# Shaping a minibinder for a durum wheat ELMO domain-containing protein

The surface this binder covers is a largely hydrophobic patch, fringed with polar side chains, formed by helices near the N-terminal end of the target sequence. The target is an ELMO domain-containing protein from durum wheat (Triticum turgidum subsp. durum), and the 94-residue binder meets it with its own helices 1, 3 and 4. Every structure and binding effect described here is computed, not measured.

Target sequence: MSLENLIYFARNYPDSFHRLLHKADGERAEWEYPFAVAGVNVSYMLGQMLDYRRSSKARVGFAQLLEDDEMAFDNLFCLAFQMLDAQWLARRASYMEFNEVLKSTLGQLEQELTIGGVSSVQNLPSFRMLRR

Starting binder: SRRRIRRRVRSFLSISRSIFQRNAPKNGNGGGSPDDRERFESLARALMEAAEKLEKNESAEEELHEALNRFLFFLETHFPDEEELFELLIEAAD

This is the structural model for those sequences.
């Protein structure tokens, strides 16, 4: 449930959580998006993408992560949210572009999971690129 | 667990209601207007109802998502400092 994902983010990635939430100055002050609404939508779309009832290659990658990390979904949520933030800033997006950026973000994560061969969320290309 | 979800939603709504009411006097007409309070309670009720349906093993995941999305959008549009809002909500979620 998306509220639990946001709490997990705050507790397990506190520096990243506060960085994404902070909008008083810098790029996030200029290129804003509603934080909690964004988090709820990332959680929902990630759940749809990884739904066990879907025949997808991304679910195979997710199952591999789950073998060694029972919190794999929660860690993927935190990564996906940070990916959304990075894409939002890189595109200098407006709120009118929210669904496009969200869809693009989840599409990139889906591709990384489809390639496979990664044993942990921390070893996914986007995680290594974002560094926290 | 689904019982934990209902409990979490109830706690979240209680905290949100307290924060919403506290900010009403600052704005004069903002969170304290009858229309805003009525909108808050309507959205809160929909969210709580969706959580209760999910606890009863009904298929309510989409309804819960939609209700939560609307509620959070309402909160975010009625608070000037989103960072302060969510710091308080997370801190209280113990």
């Amino acid at each position: 449930m998306s509220l639990e994902n946001l709490i997990y983010f705050a507790r397990n990635y506190p520096d990243s959580f506060h960085r994404l939430l902070h909008k008083a100055d810098g790029e996030r002050a200029e290129w804003e998006y509603p934080f909690a609404v964004a988090g709820v939508n990332v959680s929902y779309m990630l759940g749809q993408m990884l739904d066990y009832r879907r025949s997808s290659k991304a679910r195979v990658g997710f199952a591999q992560l789950l073998e060694d990390d029972e919190m794999a979904f929660d860690n993927l949520f935190c990564l996906a949210f940070q990916m959304l933030d990075a894409q939002w800033l890189a595109r200098r997006a407006s709120y009118m572009e929210f669904n496009e950026v969200l869809k693009s973000t989840l599409g990139q994560l889906e591709q990384e999971l489809t390639i496979g061969g990664v044993s942990s969320v921390q070893n996914l290309p986007s995680f290594r690129m974002l560094r926290r | 667990s689904r019982r934990r979800i209902r409990r979490r939603v109830r706690s979240f709504l209680s905290i949100s209601r307290s924060i919403f009411q506290r900010n009403a006097p600052k704005n004069g007409n903002g969170g304290g207007s009858p229309d805003d309070r009525e909108r808050f309670e309507s959205l809160a009720r929909a969210l709580m109802e969706a959580a209760e349906k999910l606890e009863k093993n009904e298929s309510a995941e989409e309804e819960l998502h939609e209700a939560l999305n609307r509620f959070l959008f309402f909160l975010e549009t009625h608070f000037p400092d989103e960072e302060e809002l969510f710091e308080l909500l997370i801190e209280a979620a113990d």

All mutations are in the binder. Each variant is made from, and compared with, the current lead, which at first is the starting design.

## The faces of helices 3 and 4

Would p.Glu62Leu/p.His65Leu/p.Glu76Leu be a step backward for this binder? Yes, predicted binding worsens sharply. In the starting design, His65 rests against target Val40, Asn41 and Tyr44, Glu76 hydrogen-bonds to the backbone of target Ala36, and Glu62 only grazes target Tyr44. Leucine side chains cannot hydrogen-bond, which may matter, but the variant cannot be placed reliably and no single mutation can be blamed.

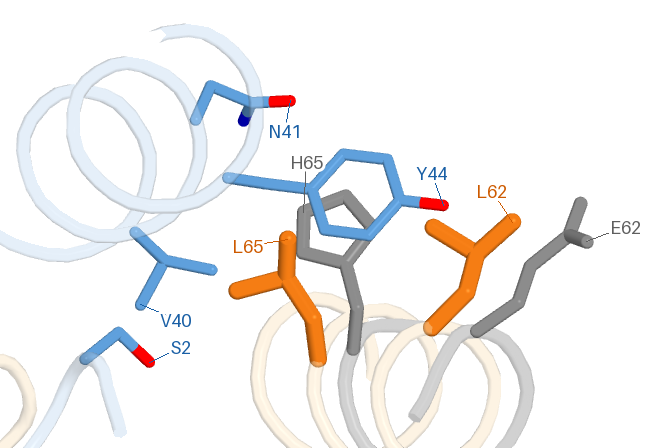
Close-up of p.Glu62Leu and p.His65Leu laid onto the starting pose near target Val40, Asn41 and Tyr44, with old side chains gray, new ones orange and target residues blue. Each close-up shows one of several predicted models, with close polar atoms joined by dashes; the text counts only contacts that most of the models share.

How does p.Glu87Leu look for binding? Unremarkable, with predicted binding about the same. Glu87 hydrogen-bonds to target His18, whereas leucine just brushes it, so that bond appears dispensable. The lead keeps Glu87.

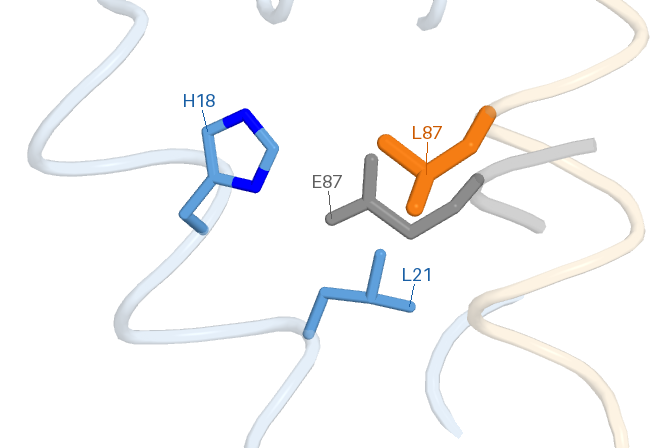
The p.Glu87Leu site beside target His18 and Leu21.

What would you expect p.Phe73Met to do to the strength of binding, if anything? It is predicted to strengthen it greatly. Both side chains lie against target Val37, but the neighbours shift: binder Phe86 gains target Leu6 and Phe17, and binder Glu82 replaces Glu76 at the backbone of target Ala36, giving up a salt bridge to target Lys23. Slimmer, more flexible methionine may let the helices settle better. This variant becomes the current lead.

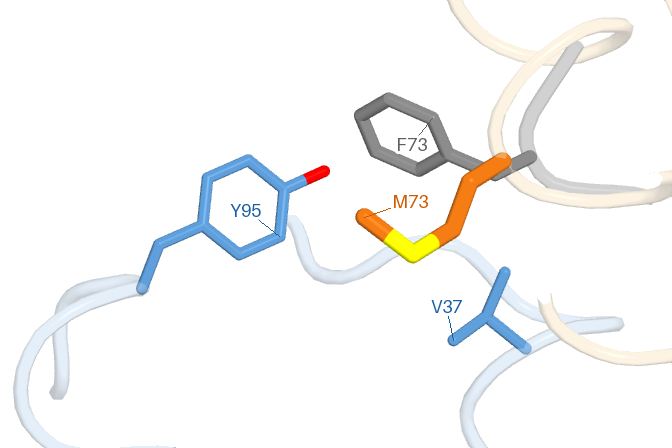
The p.Phe73Met site with target Val37 and Tyr95.

Suppose p.Ser33Ala/p.Met73Phe/p.Phe86Glu were introduced: what would happen to binding? Probably little change, by the prediction. Binder position 33 makes no lasting contact, and the restored Phe73 touches target Pro34 and Val37. Glu86 trades much of the ring's hydrophobic packing for a hydrogen bond to target His18, while staying against target Phe17. That bond might offset the loss of methionine, though the effects cannot be separated. The lead is unchanged.

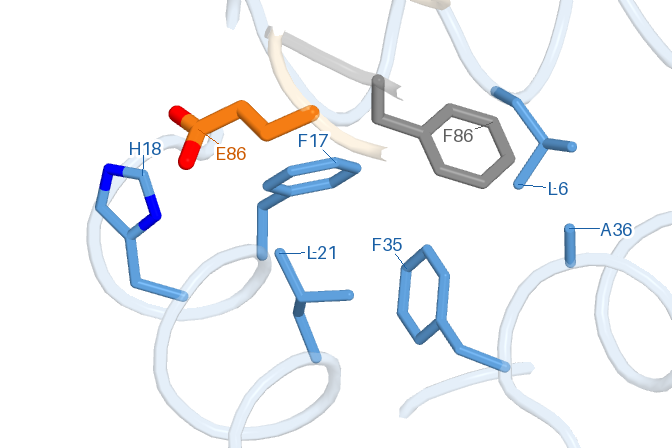
The p.Phe86Glu site among target Phe17, His18, Leu21 and Phe35.

How would you characterise the effect of p.Leu72Tyr/p.Glu82Asp/p.Phe86Arg? Very unfavourable: modelled binding suffers badly, and no dependable pose emerges. In the lead, Leu72 covers target Ala36 and Val40, Glu82 bonds to the backbone of target Phe35 and Ala36, and Phe86 sits among hydrophobic residues. Tyrosine could crowd the first site, aspartate fall short of the second, or arginine fit the third poorly.

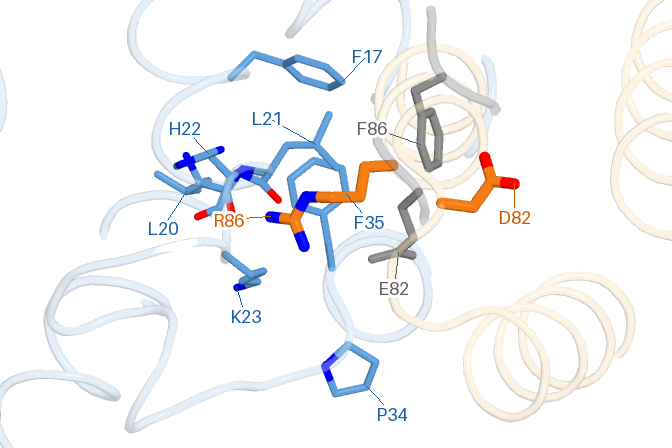
Here p.Glu82Asp and p.Phe86Arg are laid onto the lead's pose near target Phe17, Leu21, Pro34 and Phe35.

## Around the target's N-terminus

Would p.Leu64Lys set this binder back? Yes, predicted binding falls a long way. Leu64 only skims target Met1, and lysine makes no persistent contact. Yet helix 1 loosens: binder Arg4 loses its salt bridge to target Glu4, Ile5 leaves target Met1, and Arg8 leaves target Leu3. Leu64 may therefore help hold the binder's helices in position.

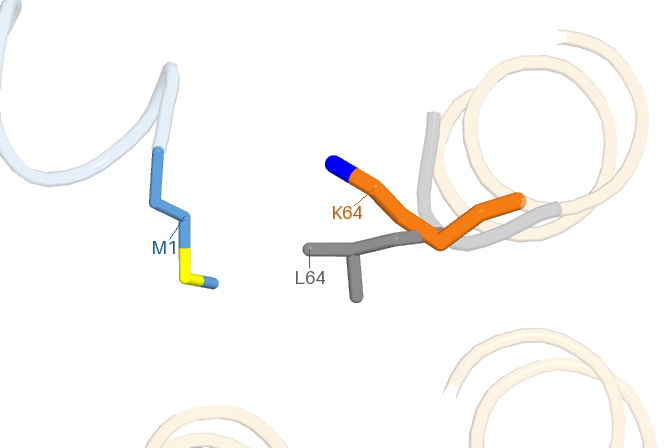
The p.Leu64Lys site near target Met1.

How does p.Leu68Ala look for binding? Very poor, with a steep predicted decline. Leu68 spans target Leu3 and Val40, while alanine scarcely reaches Val40, and the same helix 1 contacts disappear. The short side chain probably leaves a gap where two target helices meet the binder.

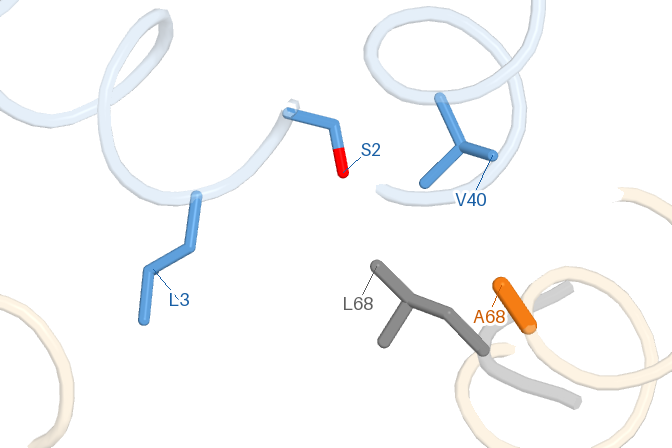
The p.Leu68Ala site with target Ser2, Leu3 and Val40.

What, if anything, would p.Arg8Asp do to binding strength? The prediction is that it weakens it. Arg8 lies along target Met1, Leu3 and Ile7 and forms a salt bridge with target Glu4. Aspartate loses that hydrophobic reach and puts a negative charge beside Glu4, likely turning attraction into repulsion.

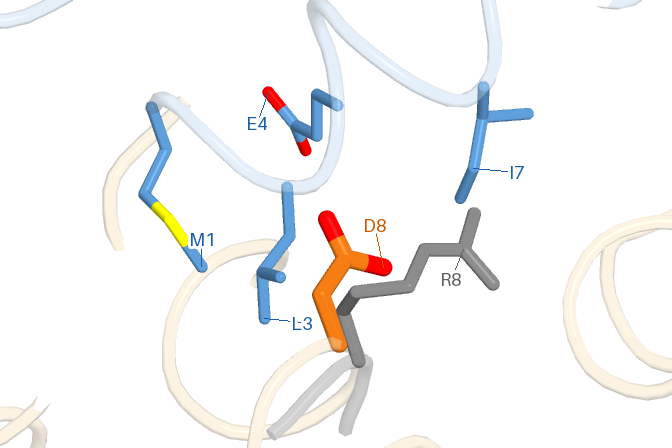
The p.Arg8Asp site facing target Met1, Leu3, Glu4 and Ile7.

## Along helix 3

Suppose the binder carried p.His65Leu/p.Glu76Val/p.Ala93Gln: how would it fare? Its binding is expected to weaken severely, and its position on the target becomes uncertain. In the lead, Glu76 touches target Pro34 and Ala93 touches target Ile7. Both variants with p.His65Leu fare badly, hinting that a polar ring suits target Asn41 and Tyr44, but both also change binder position 76.

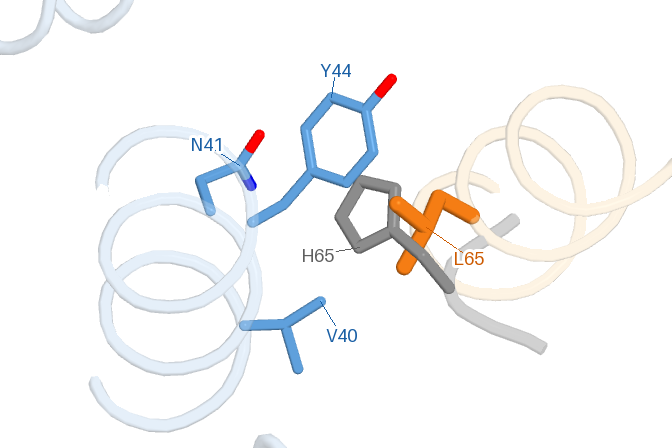
The p.His65Leu site with target Val40, Asn41 and Tyr44.

What is the effect of p.Arg4Asn/p.Asn69Asp/p.Leu72Arg on binding? Strongly unfavourable in the model, which settles on no trustworthy arrangement. The mutations remove the charge that pairs with target Glu4, alter a hydrogen-bond partner of target Asn41, and bring a charge to hydrophobic target Ala36 and Val40. Any of these could contribute.

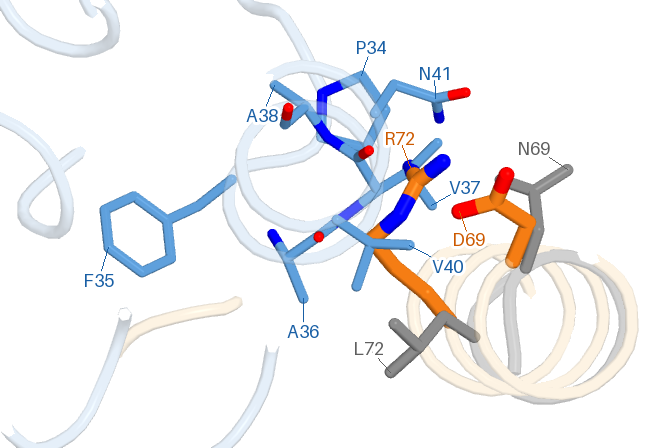
Here p.Asn69Asp and p.Leu72Arg are laid onto the lead's pose near target Ala36, Val37, Val40 and Asn41.

Would p.Leu68Arg be a step backward? Yes, a large one in predicted binding. Arginine still reaches target Val40 but loses target Leu3, and helix 1 again sheds contacts. A new salt bridge from binder Glu61 to target Arg53 does not make up the difference. Together with the alanine result, this suggests that the site needs hydrophobic bulk rather than length alone.

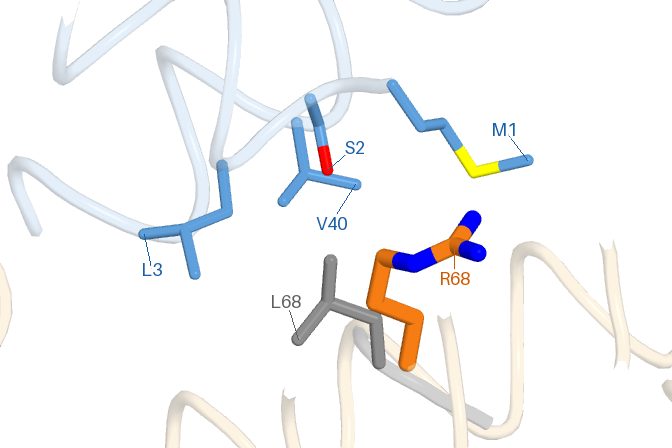
The p.Leu68Arg site with target Met1, Leu3 and Val40.

## The edges of the patch

How does p.His65Tyr/p.Glu82Val/p.Glu83Leu look? Poor, as computed binding deteriorates. Tyr65 keeps histidine's partners and adds a hydrogen bond to target Asn41. Val82 gives up the target backbone bonds, which binder Glu76 takes over, and Leu83 lies against target Leu21 and His22 without glutamate's hydrogen bond to His22. The cost may lie in these helix 4 mutations, although neither is isolated.

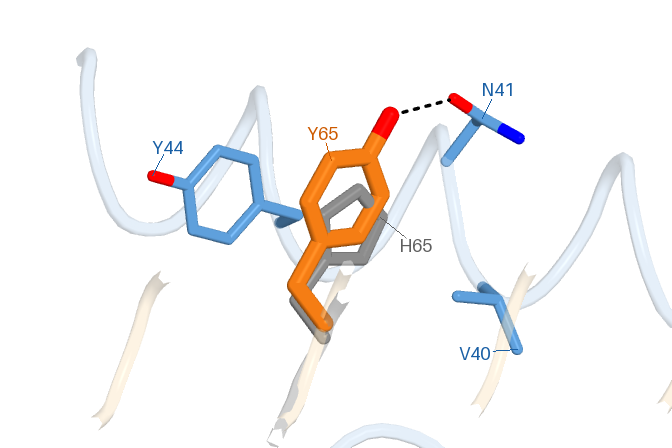
The p.His65Tyr site beside target Val40, Asn41 and Tyr44.

What would you expect of p.Glu83Lys? Weaker binding is predicted. Glu83 touches target Leu21 and hydrogen-bonds to target His22, whereas lysine holds neither, and the distant salt bridge from binder Arg4 also goes. As with the leucine variant, the result suggests that His22 prefers a hydrogen-bond acceptor here.

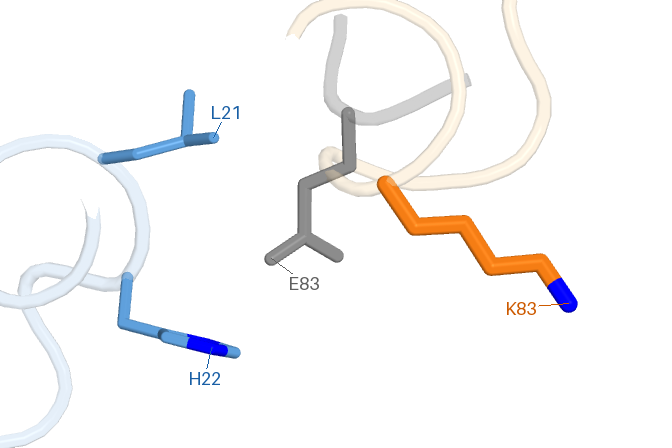
The p.Glu83Lys site near target Leu21 and His22.

Suppose p.Arg8Phe/p.Leu68Phe/p.Glu83Tyr were introduced: what would follow? Predicted binding would be far weaker, with no credible placement on the target. Aromatic rings replace the partner of target Glu4, the leucine between target Leu3 and Val40, and the partner of target His22. Each position is sensitive on its own, so the loss cannot be pinned on one.

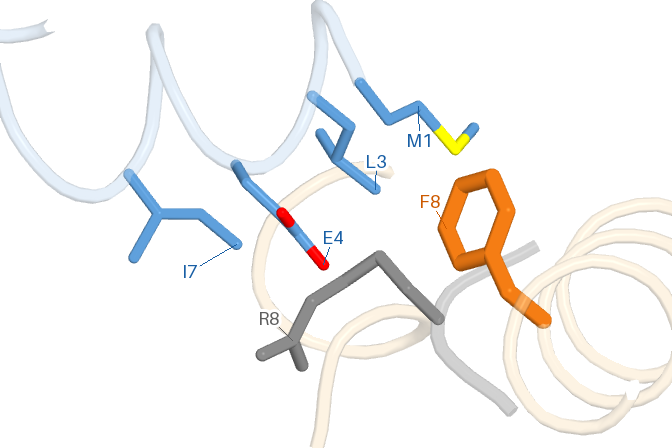
The p.Arg8Phe site with target Met1, Leu3, Glu4 and Ile7.

How would you characterise p.Glu76Lys? Neutral: modelled binding is essentially unaltered. Lysine keeps glutamate's contact with target Pro34 and adds a salt bridge to target Glu32. Such a pair at the rim may gain little over contact with water. The lead keeps Glu76.

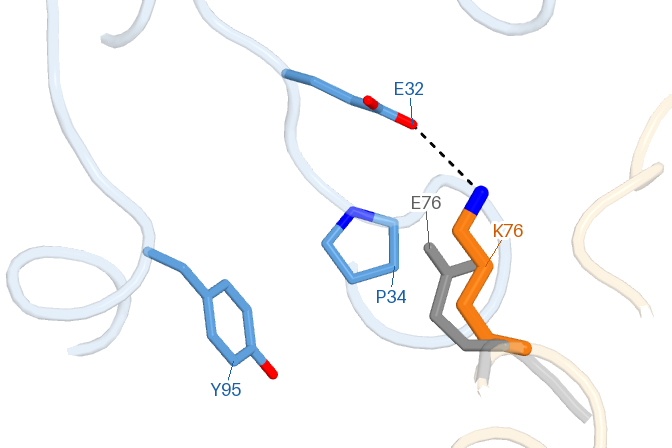
The p.Glu76Lys site with target Glu32, Pro34 and Tyr95.

Would p.Leu68His/p.Glu76Lys/p.Phe86Leu cost the binder anything? Yes, predicted binding drops heavily. His68 touches target Met1 and Val40 but misses Leu3, and Leu86 retains only target Leu21 and Phe35. Lys76, harmless alone, stays on target Pro34. Helix 1 loses the same contacts as with p.Leu68Ala, making position 68 the likeliest cause, though position 86 may add to it.

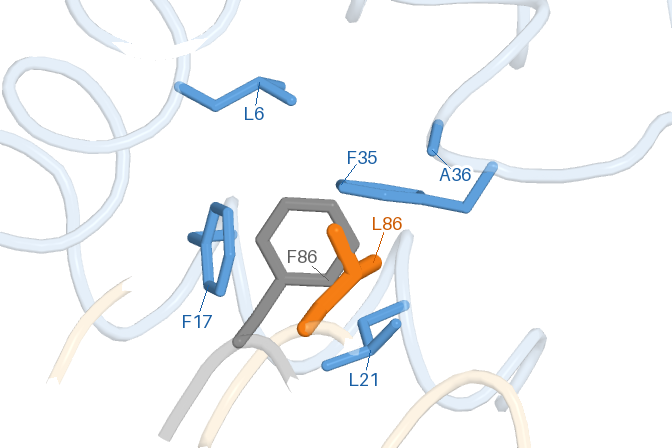
The p.Phe86Leu site among target Leu6, Phe17, Leu21, Phe35 and Ala36.

## Along helix 4

How does p.Ile5Val/p.Glu82Pro/p.Ala92Thr look for binding? Promising: predicted binding improves. Val5 keeps the contact with target Met1, and Thr92 reaches target Ile7, which alanine does not. Pro82 leaves the target backbone for target Leu21 and His22, while binder Glu76 now bonds to the backbone of target Phe35. Proline often suits the start of a helix and may steady this one, but no mutation can claim the gain alone. This variant becomes the current lead.

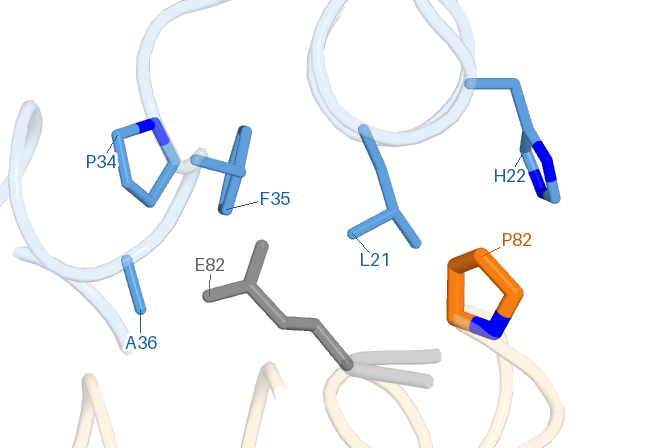
The p.Glu82Pro site with target Leu21, His22, Phe35 and Ala36.

What would p.Leu89Ile do to the strength of binding? Next to nothing, according to the prediction. Leu89 contacts target Leu6, Ile7, Ala10 and Phe17, and isoleucine keeps only Leu6 and Ile7. New contacts, such as binder Leu85 with target Leu21, may compensate. The lead keeps Leu89.

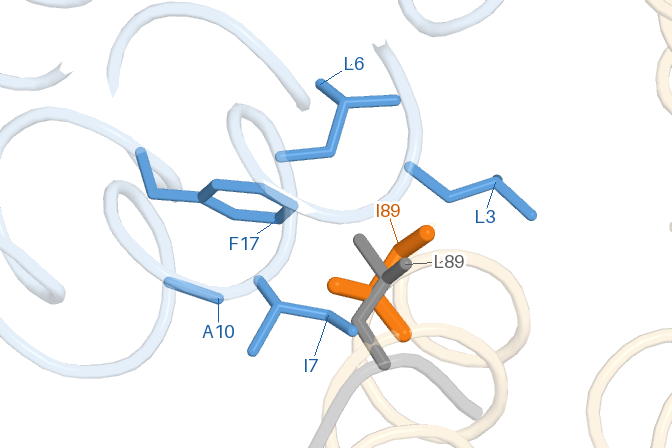
The p.Leu89Ile site among target Leu6, Ile7, Ala10 and Phe17.

## The interface as a whole

The best design carries p.Ile5Val/p.Phe73Met/p.Glu82Pro/p.Ala92Thr. Its modelled interface is confident, and its predicted binding is far better than that of the starting design.

Final binder: SRRRVRRRVRSFLSISRSIFQRNAPKNGNGGGSPDDRERFESLARALMEAAEKLEKNESAEEELHEALNRFLMFLETHFPDPEELFELLIETAD

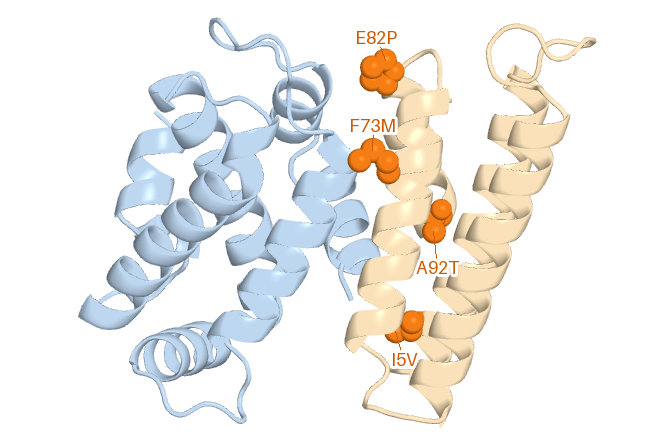
The final complex, with the target pale blue, the binder pale orange and side chains that differ from the start as orange spheres.

The predictions favour a closely fitted hydrophobic centre. Binder Leu68 spans target Leu3 and Val40, with binder Leu64 apparently in support, and flexible Met73 lies against target Pro34 and Val37. On helix 4, Phe86 and Leu89 cover target Ala10 and Phe17, though glutamate at 86 is tolerated in one combination and isoleucine at 89 is tolerated alone. Val5, Pro82 and Thr92 are favoured as a set.

Around that centre, the predictions favour a long positive side chain at binder position 8 for target Glu4 and an acceptor such as Glu83 for target His22. Binder His65 and Leu72 seem worth keeping, on evidence from combined mutations only, while positions 76 and 87 allow some freedom. The changes to avoid are a small or polar residue at 68, lysine at 64 or 83, and a negative charge at 8.